Recognition of a ferritin-like protein by a helical minibinder

The site on this ferritin-like domain-containing protein from Jatrophihabitans sp. posed a problem of mixed chemistry. Small, mostly nonpolar side chains on its helices lay between a proline-rich loop and several charged residues. A binder had to cover the nonpolar surface while accommodating polar groups that are costly to strip of water.

Target sequence: MGDEDMDVEAVRKQLSVAVSQQLGSMVSLTVLAGSLRGAAYVGLKLRLREFAVAEVTDTERLVEMFCALGGQLQPMEVPPPPSTDSATALKEFIERDKQVMASLHAVIPHSGQEPQSEALEHLVEHVLLRKQEQLDFLLLAQD

Starting binder, 72 residues with three helices: MEDSDDAQKLFDLFISVIKKAKNGKLSEKDIEEKVKEELKKIREDNGDDDDDYVEFFVPIFLRIVAIFKRHS

Computed backbone of the complex, before any changes:
Amino acid sequence: MGDEDMDVEAVRKQLSVAVSQQLGSMVSLTVLAGSLRGAAYVGLKLRLREFAVAEVTDTERLVEMFCALGGQLQPMEVPPPPSTDSATALKEFIERDKQVMASLHAVIPHSGQEPQSEALEHLVEHVLLRKQEQLDFLLLAQD
Amino acid sequence: MEDSDDAQKLFDLFISVIKKAKNGKLSEKDIEEKVKEELKKIREDNGDDDDDYVEFFVPIFLRIVAIFKRHS
Repeated sequence: MGDEDMDVEAVRKQLSVAVSQQLGSMVSLTVLAGSLRGAAYVGLKLRLREFAVAEVTDTERLVEMFCALGGQLQPMEVPPPPSTDSATALKEFIERDKQVMASLHAVIPHSGQEPQSEALEHLVEHVLLRKQEQLDFLLLAQD
Repeated sequence: MEDSDDAQKLFDLFISVIKKAKNGKLSEKDIEEKVKEELKKIREDNGDDDDDYVEFFVPIFLRIVAIFKRHS
């Protein structure tokens, strides 16, 4: 029984970390999408705008799930200001977003097998898939 | 130039507006007007013909602010 049920306290704690990081990643991505300049970045700029919308949507869903599980949002960790160099800022975002993915992934072992756990796992896995697709694109665009 | 202080300005705008919104010191309408004004400056400083820039980012900015207001 207990092994099949969500470890709600552990989920709440780990999801708090992941959501805090996701909030920073969402802001950073939106800043990049709104500030990326130059002919070399024309196509990337438009894709980043699409990614920013998607990340806001995913953040809204993660926050809603977190609150439904009794979580309370912690103060945002203010991310470091972006580098003035666009290529460096993009690299820094990619590395930070990989950390967010790791934190999201770490939520899953604490879920159970009941319907609420399946919904949590589905949401987290959806967000992970979207982030992986974005990172794959960004890495190819750097070639 | 690919490098500029626009990213820093936009970042500072987000942080400033989020803090003020959490304190309840700005209405959503005031936030929208301030954000529109600053985004127009960023577009103009870059000579960008992107007519959709402000219309695209204002709603996103407001959605982000709304997420953080849940901490208020």

All structures and binding effects described here were computed, not measured. Each round introduced mutations into the parent, the best binder up to that point. Helix 1 of the starting binder lay against the target's V27, V31 and proline-rich loop, while helix 3 stretched from the target's G34 and R49 to its L23 and L73.

Round 1. Q8Y in helix 1 and F56E in helix 3 were together predicted to impair binding. Y8 rested against target P81, which glutamine had only grazed. E56 formed a salt bridge with target R49 but gave up the phenylalanine's contact with target V53, and the binder's D48 and D50 lost their bridges to target K45 and R49, respectively. The new ion pair may simply have displaced an old one at the cost of nonpolar contact.

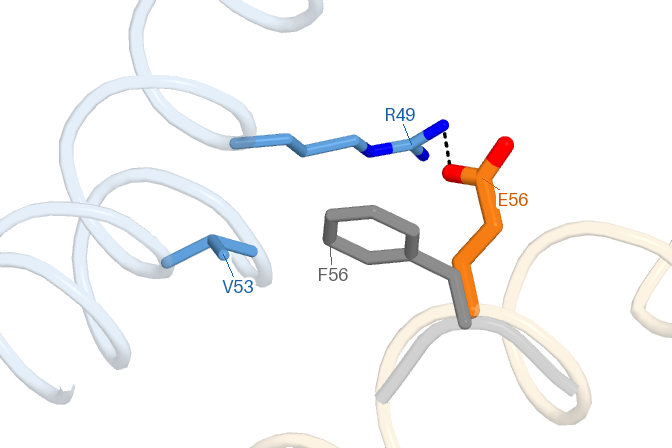
F56E beside target R49 and V53, with the old side chain gray, the new one orange and target residues blue. Dashes in these pictures mark polar contacts in a single prediction; a bond that most other predictions lack is treated as absent in the text.

Round 2. D48I, in the loop before helix 3, was predicted to improve binding and gave a new parent. Aspartate had formed salt bridges with target R37 and K45, whereas isoleucine only brushed R37. Elsewhere, the binder's F56 gained contact with target A33 and its I60 with target T30 and V56, while some contacts of helices 1 and 2 lapsed. Exposed salt bridges often contribute little, and a better seating of helix 3 may have outweighed their loss.

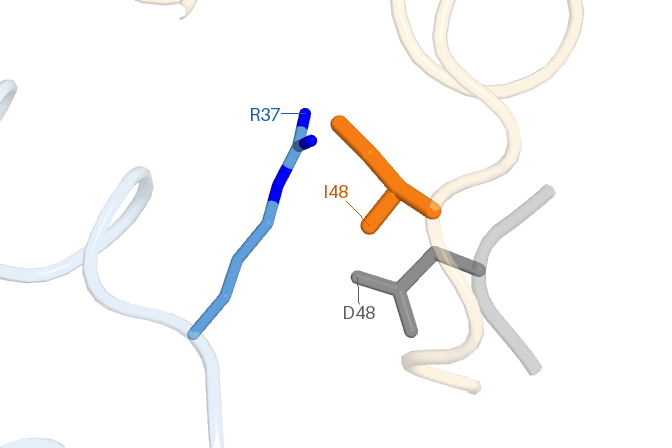
D48I near target R37, with the old binder superimposed on the new pose.

Round 3. F57R, in helix 3, was predicted to impair binding. The phenyl ring had covered target T30 and G34; arginine instead made a hydrogen bond to the T30 backbone. Glycine leaves a flat patch on a helix that suits a ring, and a flexible, charged side chain was probably a poor substitute.

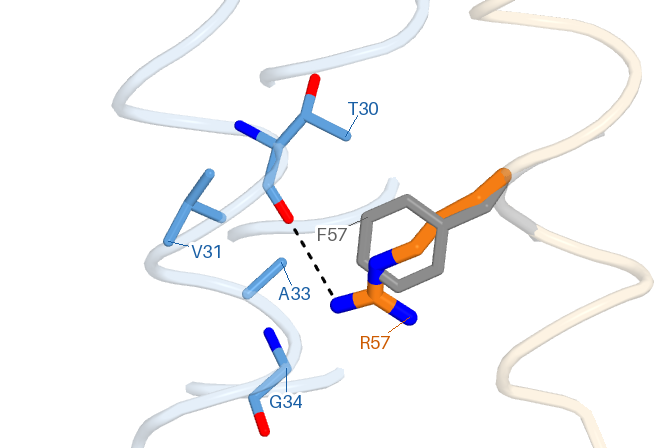
F57R with target T30, V31, A33 and G34.

Round 4. Pairing Y53F with F68N, both in helix 3, was predicted to impair binding. Residue 53 made only glancing contact with the target before and after. F68 had leaned on target L23 and L73, whereas the smaller, polar asparagine scarcely reached L23 and M76. Lost nonpolar cover was a plausible cause, although removal of the tyrosine hydroxyl could also have mattered.

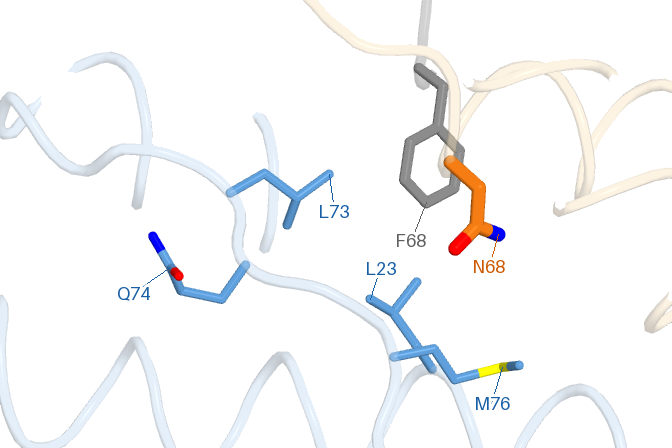
F68N with target L23, L73, Q74 and M76.

Round 5. For A7L in helix 1 with F68L in helix 3, the prediction was impaired binding. L7 pressed against target V31 and S35, which alanine had hardly reached, but L68 left target L23 and kept only a light touch on L73. Either the added bulk at 7 or the missing ring at 68 could have been responsible.

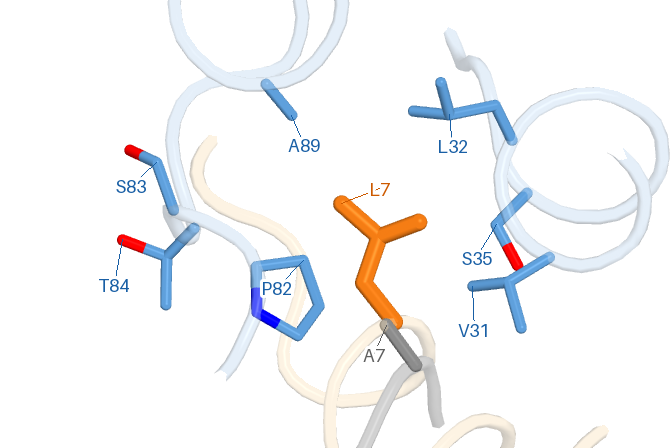
A7L among target V31, S35, P82 and neighboring residues.

Round 6. N46H in helix 2 and R63Y in helix 3 were predicted to impair binding severely. N46 had merely skimmed target R37, but R63 had lain along target V56, hydrogen-bonded to T57 and paired with E60. Tyrosine could not supply that positive charge, making it the likelier cause. The variant could not be placed reliably on the target, so its contacts remained unknown.

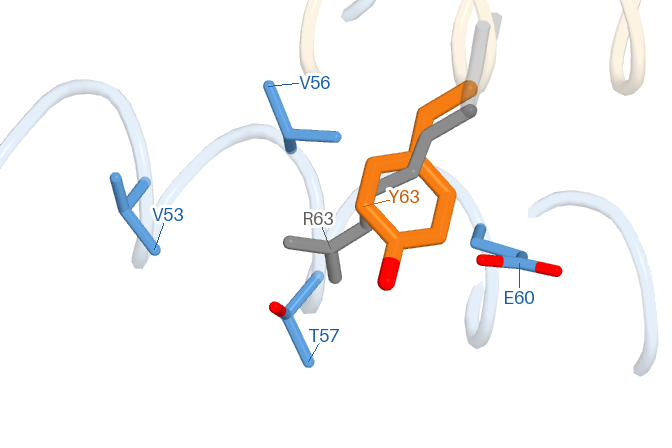
R63Y with target V53, V56, T57 and E60.

Round 7. F68H, in helix 3, left predicted binding essentially unchanged, and the parent was retained. Histidine kept the phenylalanine's contact with target L23 but not that with L73. A smaller, more polar ring apparently sufficed at this end of the interface.

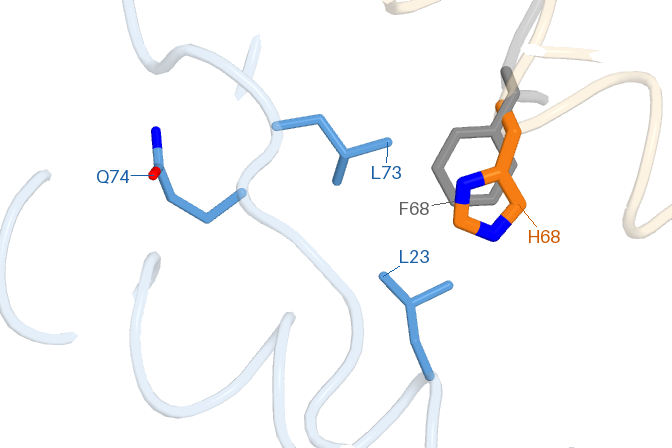
F68H with target L23, L73 and Q74.

Round 8. D6L in helix 1, combined with F68I in helix 3, made no appreciable difference to predicted binding, and neither was kept. L6 replaced a salt bridge to target R37 with contacts against S35 and R37. I68 only grazed target L23, L73 and M76, where the ring had sat firmly on the two leucines. Both mutations may have been neutral, or a gain at one may have hidden a loss at the other.

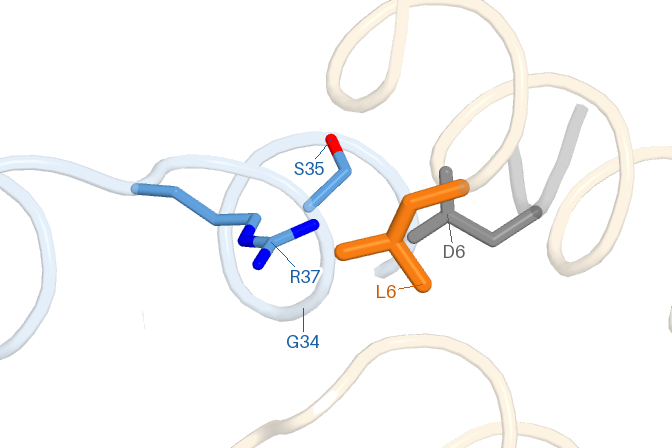
D6L with target G34, S35 and R37.

Round 9. Together, F57V and R63I in helix 3 were predicted to impair binding greatly. Valine lost the ring's contact with target G34 and hardly reached T30. Isoleucine touched target V56 and E60 but could make neither the hydrogen bond to T57 nor the salt bridge to E60. The binder's Y53 gained contacts around target T30, A33 and G34, evidently without making up the loss. The result fitted rounds 3 and 6, although it did not apportion the damage.

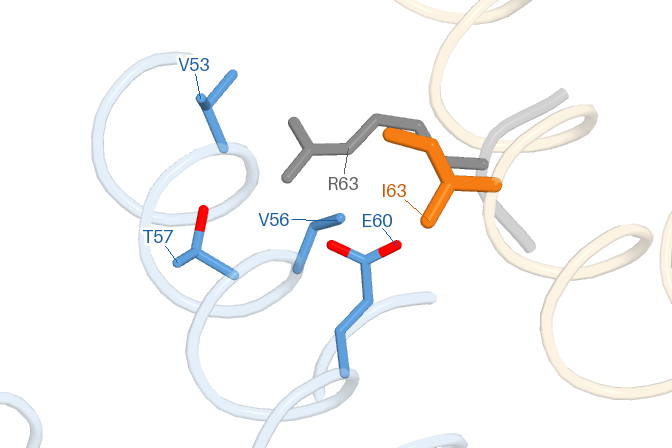
R63I with target V53, V56, T57 and E60.

Round 10. D3N near the amino terminus and D50P in the loop before helix 3 were predicted to impair binding. N3 made faint contact with target S35, T84 and S86, where aspartate had had no consistent partner. Proline abolished the salt bridges from D50 to target K45 and R49 and made no lasting contact of its own. The lost charge, or proline's constraint on the loop, offered the readiest explanation.

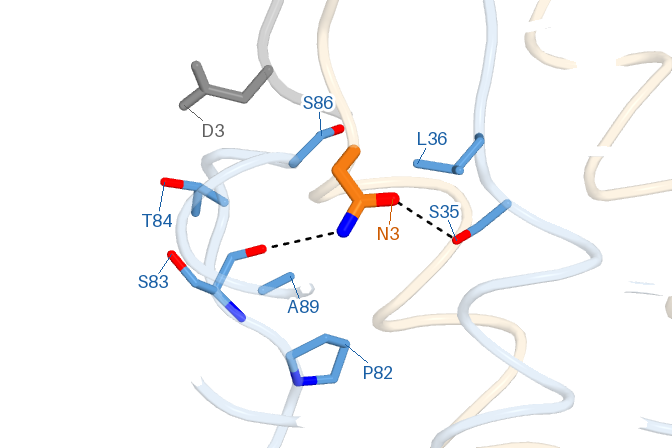
D3N near target S35, T84 and S86, with the old binder superimposed on the new pose.

Round 11. F11H and F14M, both in helix 1, were predicted to improve binding, and this variant became the parent. F11 had contacted target V27, V78 and P79; histidine lay against V31, P80 and P81 and hydrogen-bonded to the P79 backbone. M14 kept target V27 and T30 but released V31. The binder's I15 also reached target V78, and N46 gained a backbone hydrogen bond with target R37. Proline-rich loops tend to expose carbonyl groups, so a ring able to donate a hydrogen bond plausibly suited this one, though the methionine's share was unresolved.

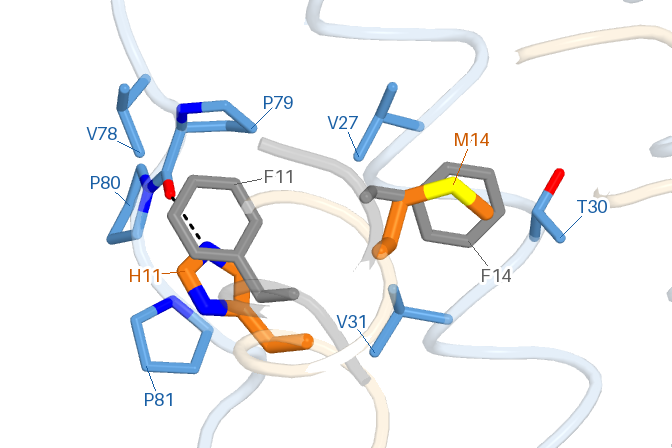
F11H and F14M with target V27, T30, V31 and V78 to P81.

Round 12. With N46H in helix 2 and Y53W in helix 3, predicted binding stayed about level, so the parent stood. H46 lost the backbone hydrogen bond with target R37. W53 preserved the tyrosine's hydrogen bond to the target G34 backbone, though not its close packing there. Tolerance of N46H, albeit in a different parent, pointed further toward R63Y as the cause in round 6.

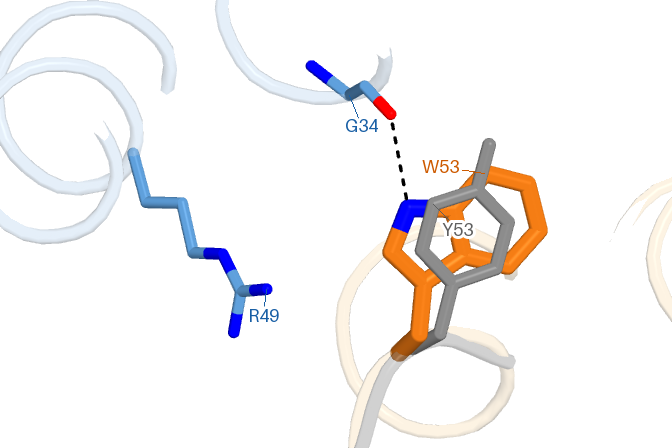
Y53W with target G34 and R49.

Round 13. H11V in helix 1 and I60F in helix 3 were jointly predicted to impair binding. V11 touched target P79 but lost the hydrogen bond and the contacts with V31, P80 and P81. F60 retained target T30 and V56 while losing A52 and V53, and the binder's L10 and Y53 both came away from target G34. A poorer match to the loop, a bulky ring disturbing helix 3, or both could have accounted for this.

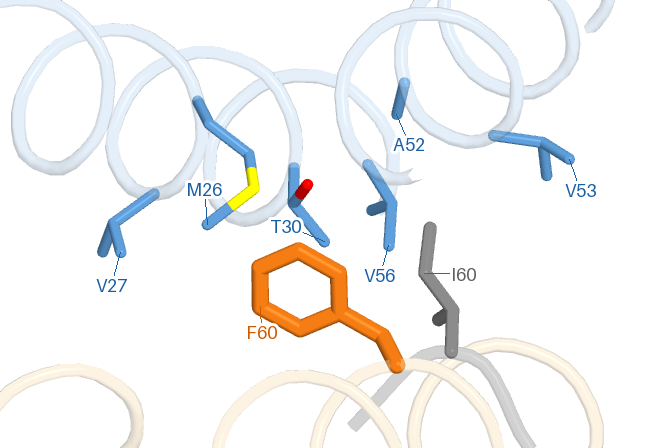
I60F with target T30, A52, V53, V56 and neighboring residues.

Round 14. Y53W alone, in helix 3, had little effect on predicted binding and was not adopted. Tryptophan again kept the hydrogen bond to the target G34 backbone while packing less closely. Its ring NH could apparently stand in for the tyrosine hydroxyl, but its extra size brought no benefit.

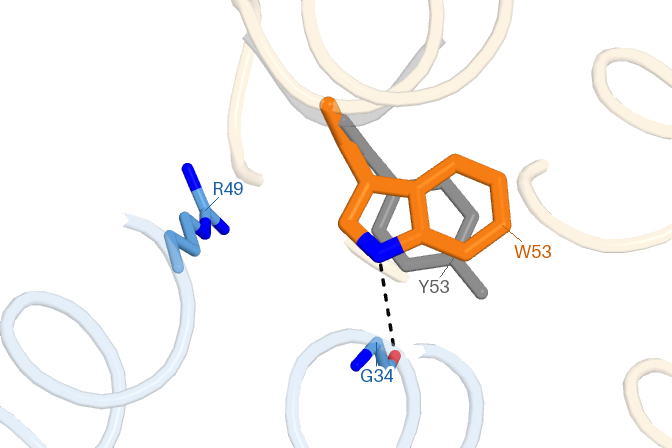
Y53W beside target G34 and R49.

Round 15. S4T near the amino terminus, with D50W in the loop before helix 3, was predicted to impair binding. S4 had touched target R37 and D50 had paired with target R49; neither replacement found a stable partner. The binder's D52 took over the salt bridge, but F57 lost target A33 and R49, and N46 lost its hydrogen bond. As in round 10, aspartate seemed the better occupant of position 50, though again it was not changed alone.

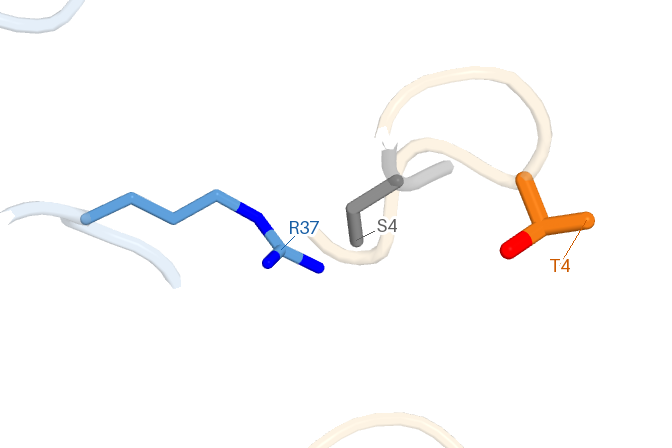
S4T near target R37.

Round 16. I15S in helix 1 and F61N in helix 3 were predicted to impair binding drastically. I15 had contacted target V78 and F61 target T30, and no dependable bound arrangement emerged for the variant. Replacing large nonpolar side chains with small polar ones may have weakened the binder's own core as well as the interface.

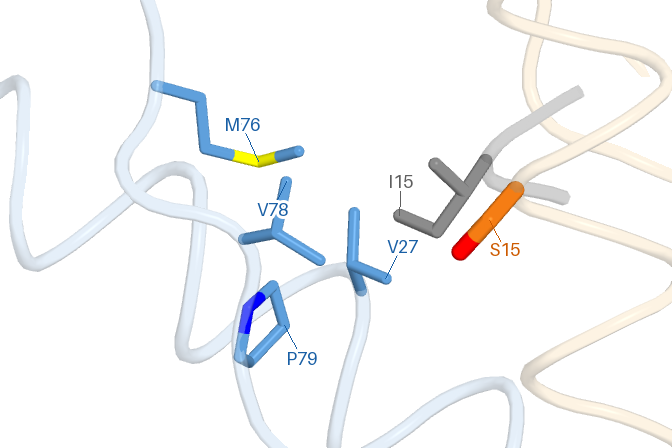
I15S near target V27, M76, V78 and P79, with the variant superimposed on the parent's pose.

Round 17. Predicted binding was about the same after Q8K in helix 1, and the parent was kept. Lysine lay against target P81 as glutamine had, presumably through its similar methylene chain. The binder's Y53 lost its hold on target G34 and F57 its contact with target A33, without evident cost.

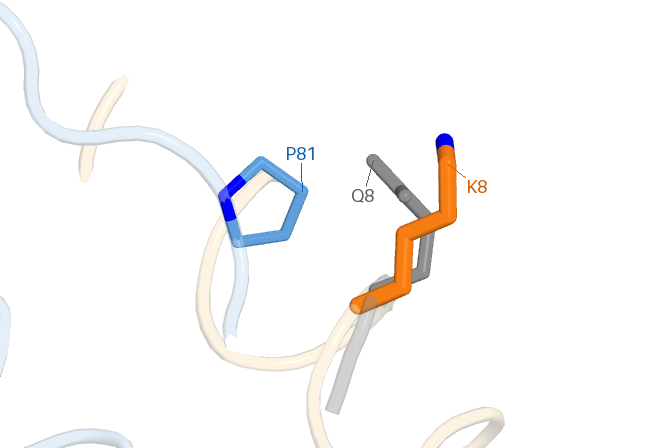
Q8K beside target P81.

Round 18. D6L and A7P, near the start of helix 1, were predicted to improve binding and were both kept. L6 gave up the salt bridge to target R37 but lay against S35 and R37. P7 retained alanine's contact with target P82 and added S35 and T84. Proline is readily accepted in a helix's first turn, and its compact ring may have filled this corner well. The neutral result with D6L in round 8 hinted that proline mattered, but neither mutation was tested alone.

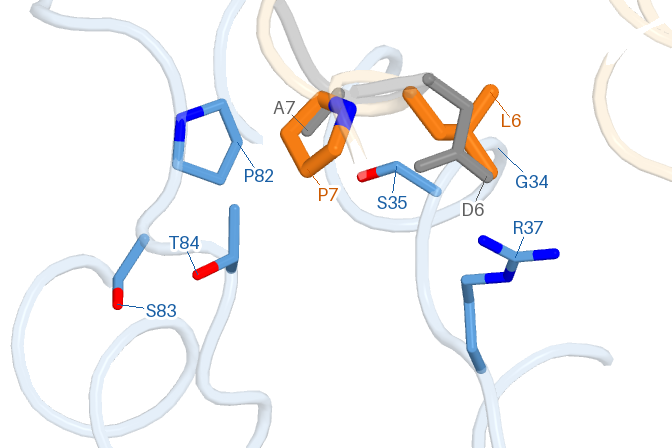
D6L and A7P with target G34, S35, R37 and P82 to T84.

The best design overall carried D6L, A7P, F11H, F14M and D48I. It was predicted to bind far better than the starting binder, with a confidently modelled interface.

Final binder: MEDSDLPQKLHDLMISVIKKAKNGKLSEKDIEEKVKEELKKIREDNGIDDDDYVEFFVPIFLRIVAIFKRHS

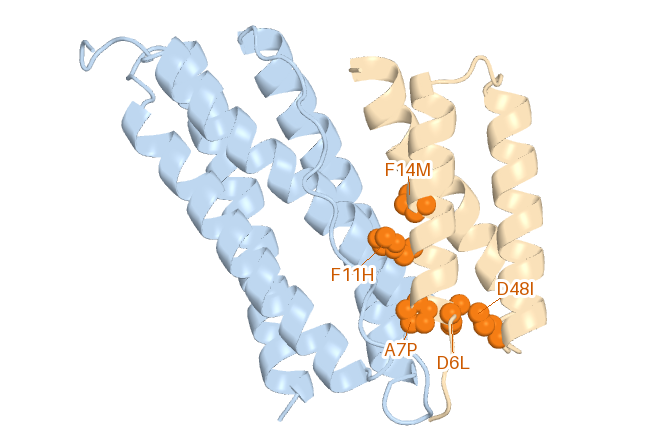
The final complex, with the target pale blue, the binder pale orange and side chains that differ from the start as orange spheres.

The predictions favored a largely nonpolar interface with a few well-placed polar groups. In helix 1, they favored leucine at 6 with proline at 7 near target S35, and histidine at 11, hydrogen-bonded to the target's proline-rich loop, with methionine at 14 over target V27 and T30. In helix 3, they favored phenylalanine at 57 over target T30 and G34, and arginine at 63 facing target T57 and E60. The binder's nonpolar I15, F56, I60 and F61 also appeared worth preserving, on the evidence of paired mutations. L10, I64, I67 and H71 contributed contacts but were never varied.

There was latitude for tyrosine or tryptophan at binder position 53, phenylalanine or histidine at 68, and glutamine or lysine at 8. Salt bridges had to be judged individually: the modelled binder improved without those of D6 and D48, whereas every variant lacking D50 or R63 fared worse. The changes to avoid, by these predictions, were loss of either of those charges, loss of the ring at 57, and charged or small polar side chains at the central nonpolar positions.